Client: What is the target, and where does the binder sit?

Consultant: It is a protein tyrosine phosphatase from Clostridia, possibly a single domain of the protein. The site consists mostly of loops, with a helix alongside. All structures and binding effects here are computed estimates, with no experimental test behind them.

Client: Here is the target: MYFMKVLFVCTGNTCRSSMAEGIFNHIAREKGLSHVAESAGTMTYDGLPATDEAIRVLKEKYGIDISNHKSRLIKEEHIKDADLVLTMTEAQREFILKRHPEFADKVFTLNEFAGQKGDIEDPFGRGIDVYKKTAEEIYASIMRIIEKL

And the starting design, an 88-residue minibinder: MKRRRRRRKRSEEEIKEILREIYEILMEKAKKNGLTDFPVNIDVDNIEDPMELAAAAFYLFRYLMNKGVNDEELDELYEELEEIEEEI

Structure prediction before any mutation:
Amino acid sequence: MYFMKVLFVCTGNTCRSSMAEGIFNHIAREKGLSHVAESAGTMTYDGLPATDEAIRVLKEKYGIDISNHKSRLIKEEHIKDADLVLTMTEAQREFILKRHPEFADKVFTLNEFAGQKGDIEDPFGRGIDVYKKTAEEIYASIMRIIEKL
Amino acid sequence: MKRRRRRRKRSEEEIKEILREIYEILMEKAKKNGLTDFPVNIDVDNIEDPMELAAAAFYLFRYLMNKGVNDEELDELYEELEEIEEEI
Repeated sequence: MYFMKVLFVCTGNTCRSSMAEGIFNHIAREKGLSHVAESAGTMTYDGLPATDEAIRVLKEKYGIDISNHKSRLIKEEHIKDADLVLTMTEAQREFILKRHPEFADKVFTLNEFAGQKGDIEDPFGRGIDVYKKTAEEIYASIMRIIEKL
Repeated sequence: MKRRRRRRKRSEEEIKEILREIYEILMEKAKKNGLTDFPVNIDVDNIEDPMELAAAAFYLFRYLMNKGVNDEELDELYEELEEIEEEI
């Protein structure tokens, strides 16, 4: 059985990447996979909770609990330790590669890695229905990739 | 004729000044709303790295939004923060 450590990345690590981490770990466990996900933000501080909308959407839609999530600022060690780094947007991917071009072979956007085009848009401040659509997009992309890891 | 409005690339010092100003505006909004219990302590006056200043501004913005503070000025500040993220 393969083991992969996946690092999901967005800007704040309180909306998109926190949901992606929770969704990935949930699906991996349901499928009996030993893969694990963590997450980080490109422009944030350590210790911020996931937004109430992110927590609510994952709980109500999927029964996934991310209420204990704490944000963290991305560090080189997180990237080095991960087998795969998946960002929500191309801008976040470029942010990482400007600083760490040596890791280019393992850094992709989630949608690109899933064979899709486009960024996963930031739902922050746009209401619960936008969070639901964002969570559905993340879930679908994770489902596309998790068995081919 | 193509539209030629080009945003000039801002210097690091201009970006840092803008980020400190944004942080001050966000702190005033926090104060006006009685929000003083931050999970982290940030001293922007001693931050010289524009990435750390951007992180501080994004942090305080997200804190305010999570506490339910919403207005048109916050929307405008977020657009500015996104532009800065692309520049740095």

First comes E85D. The binder's E85, in helix 3, hydrogen-bonds to target T11 and rests against T11 and M43. Is this variant predicted to gain or lose affinity?

Consultant: It loses predicted affinity, and the model cannot place it reliably. Perhaps the shorter acid holds its charge awkwardly near hydrophobic M43, but no dependable contacts support that guess. The start remains our working design.

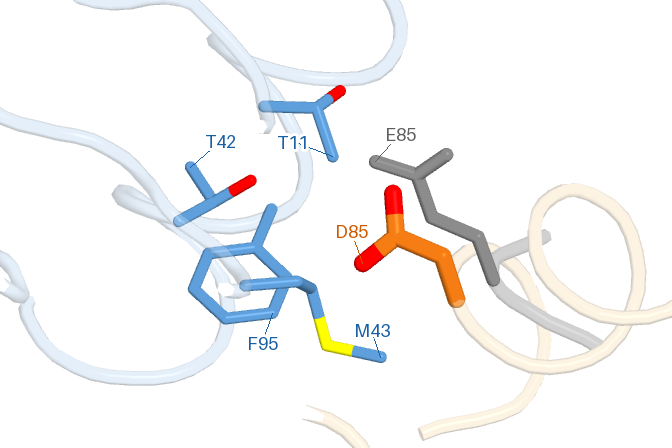
E85D near target T11 and M43, with the old side chain gray, the new one orange and target residues blue. In every panel, a dashed line is a polar contact in that particular model; some don't hold up in repeat predictions, and the text doesn't count them.

Client: The binder's R62, in helix 2, touches target G12 and F124. I'd say R62Q impairs predicted recognition. True?

Consultant: Not true; predicted recognition stays steady. Glutamine hydrogen-bonds to target T14 and meets L48, which may offset the lost contacts. We keep arginine.

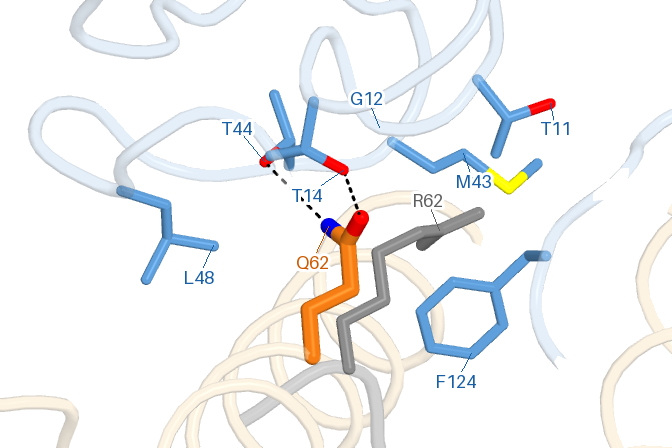
R62Q with target G12, T14, L48 and F124.

Client: V40, in a binder loop, leans on target Y45. Does V40L leave modeled binding unchanged?

Consultant: Yes, essentially. Leucine makes no consistent contact with the target, which suggests that valine's contact contributes little in this design. Valine stays.

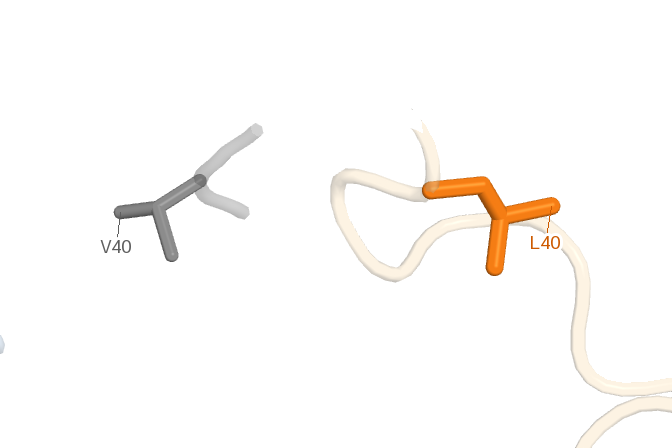
V40L, with the old binder overlaid on the new pose and no target residue near enough to draw.

Client: Back to binder R62, against target G12 and F124. Does R62L make the predicted association less stable?

Consultant: No, predicted stability is about the same. Leucine lies against target L48 and F124, so hydrophobic contact can apparently substitute for arginine here. The working design is unaltered.

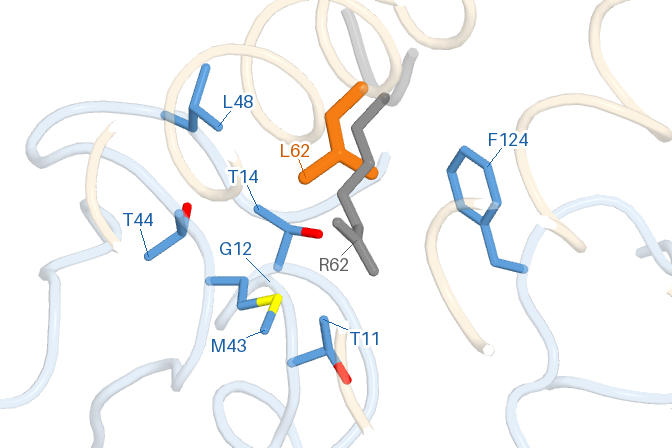
R62L with target G12, L48 and F124.

Client: Now A56S+E86Q. Binder A56, in helix 2, touches target Y45, while E86, in helix 3, grazes target K98. Is affinity expected to rise or fall?

Consultant: Neither; predicted affinity is about the same. S56 hydrogen-bonds to Y45, and Q86 brushes target A91. An exposed hydrogen bond may gain little over bonding to water, though the pair's effects cannot be separated. Neither mutation is kept.

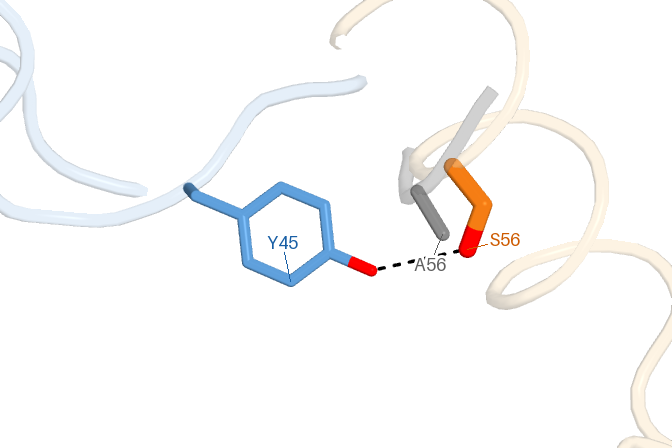
A56S beside target Y45.

Client: Binder Y59, in helix 2, sits against target Y45 and L48. Y59V would impair modeled recognition. True?

Consultant: Not true; modeled recognition improves. Valine keeps both partners and adds target T44, so a compact hydrophobic group probably fits this loop more closely than a ring. Elsewhere, binder N66 reaches target F124, and binder E82 no longer sits near the like-charged target D122, although binder I42 and R62 lose target Y45 and G12, respectively. Y59V enters the working design.

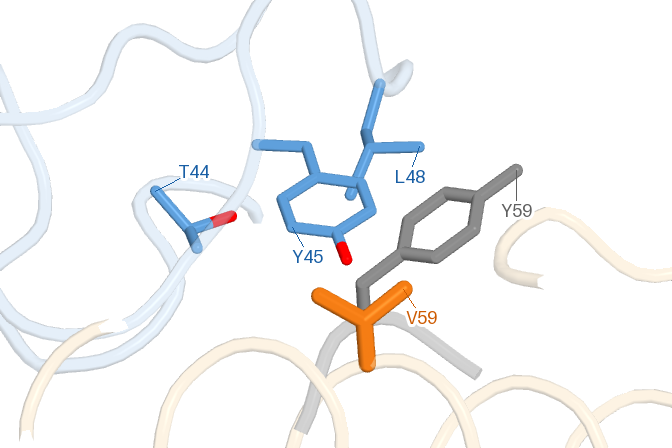
Y59V with target T44, Y45 and L48.

Client: With binder V59 touching target T44, Y45 and L48, does V59I leave predicted binding unchanged?

Consultant: No, predicted binding goes down. Isoleucine retains Y45 and L48 but loses T44. Even one extra carbon seems to spoil the fit, so we keep valine.

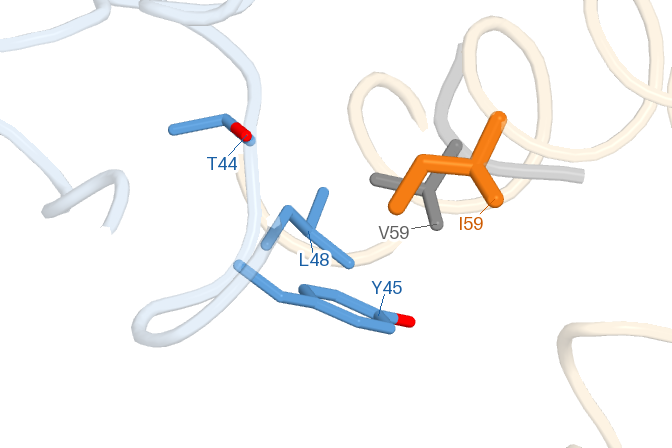
V59I with target T44, Y45 and L48.

Client: Next is A55G+E87N. Binder A55, in helix 2, contacts target M43, T44 and Y45; E87, in helix 3, only skims target K98. Does the modeled complex become less stable?

Consultant: No, it is predicted to become more stable. G55 only brushes alanine's former partners, and N87 has no lasting contact. Binder I42, E52 and A56 now meet target Y45, while binder M65 leaves target F124, Y78 loses its hydrogen bond to target D122, and E85 stops packing against target T11. Removing a methyl group may let the helix settle against Y45, but neither mutation can be credited alone. Both are carried forward.

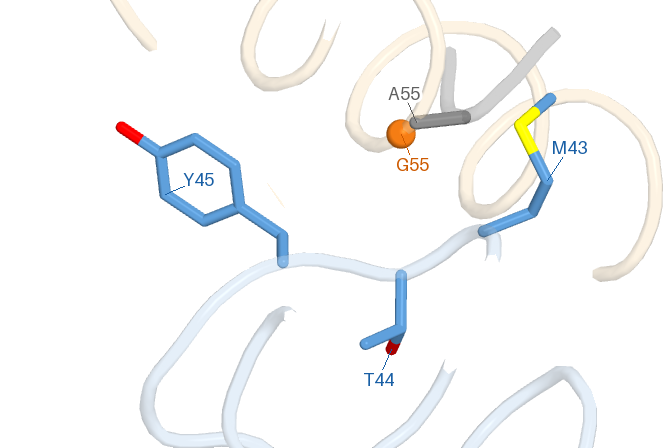
A55G with target M43, T44 and Y45.

Client: Binder R62 now rests on target F124. Does R62N gain or lose predicted affinity?

Consultant: It loses a great deal of predicted affinity. Asparagine still touches F124 and binder M65 returns there, while binder E85 loses a contact with target F95. These shifts hardly explain so large a drop. Asparagine may be too short and polar, though glutamine and leucine were tolerated in a different background. Arginine stays.

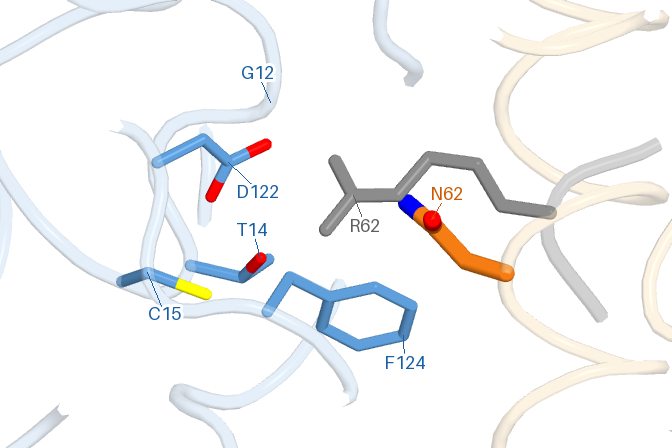
R62N with target G12, D122 and F124.

Client: Binder L81, in helix 3, makes only glancing contact with target M43. L81V would impair predicted recognition. True?

Consultant: Not true; predicted recognition improves. Valine has no stable target contact, but the binder's loop gains some: P39 meets target L48 and P49, and V40 meets G47. Binder A56 loses its packing on target Y45. The benefit is probably indirect, through how the binder settles. L81V joins the working design.

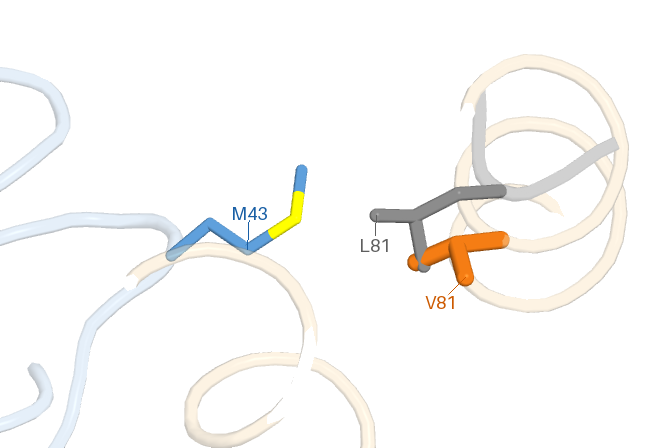
L81V near target M43.

Client: Binder V59 still contacts target T44, Y45 and L48. Does V59H leave computed binding unchanged?

Consultant: No, computed binding falls sharply. Histidine touches target G12, T44 and L48 and hydrogen-bonds to T44, but loses Y45. Binder P39 and V40 let go of target L48 and G47, respectively. Binder M51 gains target L73, but binder E52 approaches the like-charged target D46. A polar ring likely disturbs this snug spot more than its hydrogen bond repays. We keep valine.

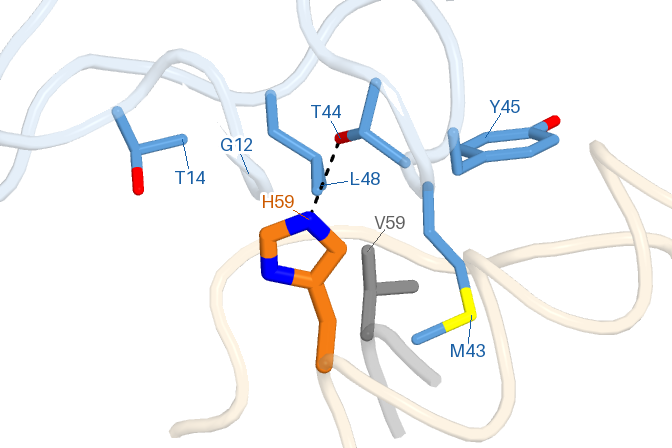
V59H with target G12, T44, Y45 and L48.

Client: Binder E85 now touches target M43 and F95, with a salt bridge and a backbone hydrogen bond to target R99. Does E85N make the predicted association less stable?

Consultant: No, the predicted association becomes more stable. Asparagine gives up the salt bridge, keeps the other contacts and hydrogen-bonds to the backbone of target T42. Binder M51 gains target L73, while binder I47 and N66 lose target Y45 and F124, respectively. Unlike the similarly sized aspartate, tried in the starting design, asparagine is neutral and can donate a hydrogen bond, which may explain the difference. E85N is kept.

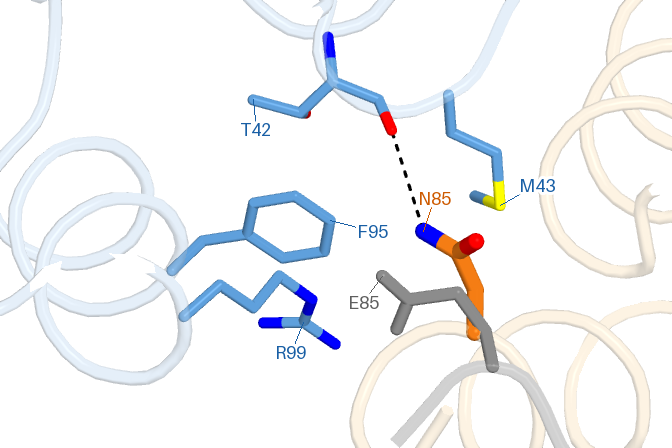
E85N with target T42, M43, F95 and R99.

Client: Consider V40I+D45N, both in the binder's loop. V40 contacts target Y45, G47 and L48; D45 has no regular partner. Is affinity predicted to rise or fall?

Consultant: Neither; predicted affinity holds about level. I40 touches only Y45, N45 stays uninvolved, and binder F38 and P39 come away from the target's L48–P49 stretch. In possible compensation, binder E52 hydrogen-bonds to target Y45 and N66 regains target F124. We adopt neither mutation.

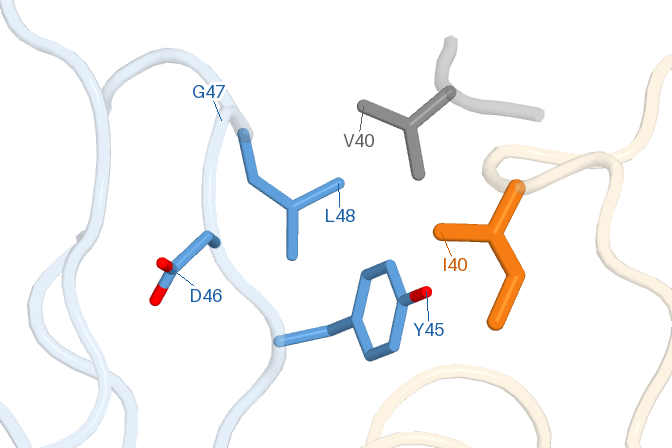
V40I with target Y45, G47 and L48.

Client: Binder V81 is at most in faint contact with target M43. V81S would impair modeled recognition. True?

Consultant: True, modeled recognition suffers. Serine makes no persistent contact, and binder N85 loses both its hydrogen bond to target T42 and its contact with F95. A modest hydrophobic side chain at 81 may help position N85, one helical turn away. Valine remains.

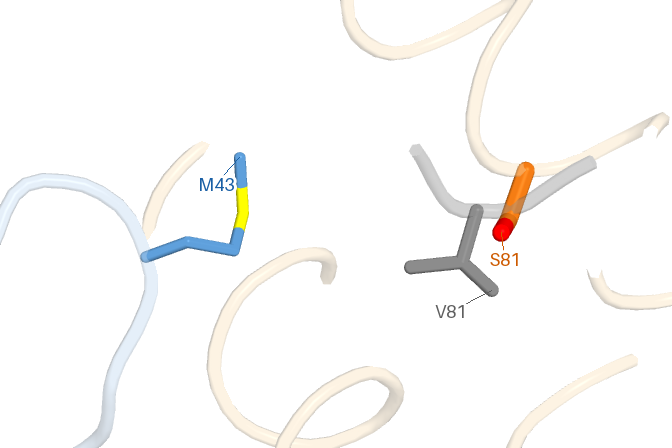
V81S near target M43.

Client: In A56I+E86K, the original binder A56 grazes target T44 and Y45, and E86 makes backbone hydrogen bonds with target K98 and R99. Is predicted binding unchanged?

Consultant: No, predicted binding goes down. I56 rests on Y45, K86 keeps only the K98 bond, and binder F38 and P39 lose the target's L48–P49 stretch. Bulk at 56 could displace the binder, or lysine could be repelled by the basic K98 and R99; the pair cannot tell us which. Both are dropped.

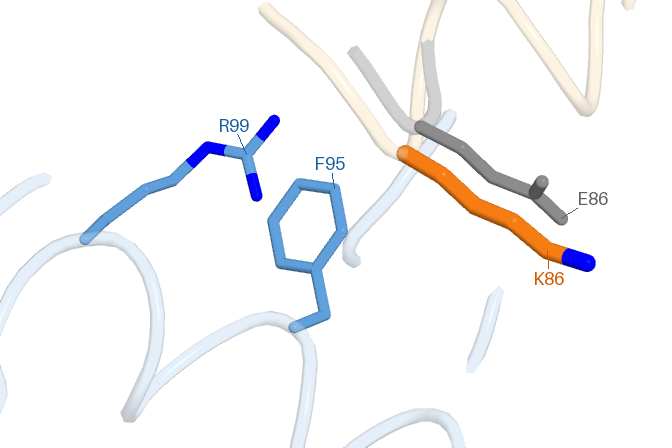
E86K with target F95 and R99.

Client: Binder F58, in helix 2, lies against target T11 and M43. Does F58Y make the modeled association less stable?

Consultant: No, modeled stability is about the same. Tyrosine keeps the same partners, so the ring probably does the work and the hydroxyl adds little. Phenylalanine stays.

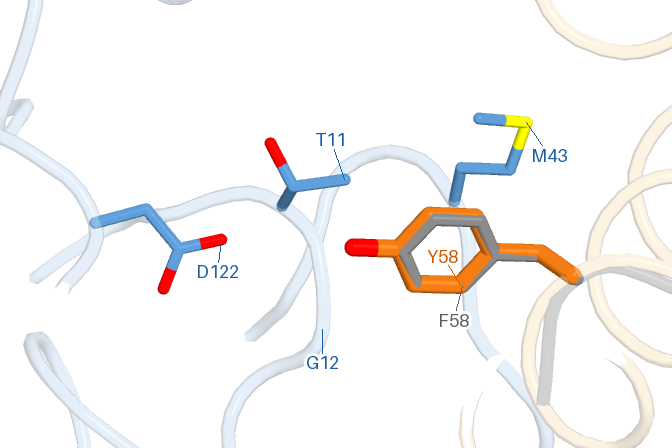
F58Y with target T11, M43 and D122.

Client: Which design is best overall?

Consultant: The one carrying A55G+Y59V+L81V+E85N+E87N. It is predicted to bind far better than the start, and its interface is modeled with confidence.

Its sequence is: MKRRRRRRKRSEEEIKEILREIYEILMEKAKKNGLTDFPVNIDVDNIEDPMELAGAAFVLFRYLMNKGVNDEELDELYEEVEEINENI

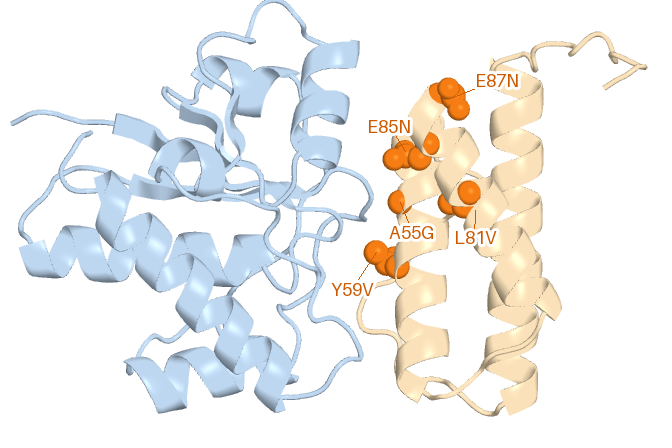
The final complex, with the target pale blue, the binder pale orange and side chains that differ from the start as orange spheres.

Client: So what does this target want from a binder?

Consultant: The predictions favor a close, largely hydrophobic fit around the target's T42–P49 loop. Binder 59 does best as compact valine against target T44, Y45 and L48, and 58 takes either aromatic tried against T11 and M43. Binder F38, P39, V40, I42 and E52 cover the stretch from target Y45 to P49, while M51 meets L73 and F95.

At binder 85, the models favor a neutral amide that reaches the backbone of target T42, apparently supported by valine at 81. Binder 85, 86 and 88 also make backbone hydrogen bonds with target R99. Binder R62 rests on target F124 and ends up in a salt bridge with D122, although glutamine and leucine served as well in the starting design. G55 and N87 are favored as a pair.

The predictions argue against side chains larger than valine at binder 59, asparagine at 62, serine at 81, aspartate at 85, and A56I+E86K together. A new hydrogen bond alone is no guarantee of better predicted binding; the surrounding fit seems to matter more.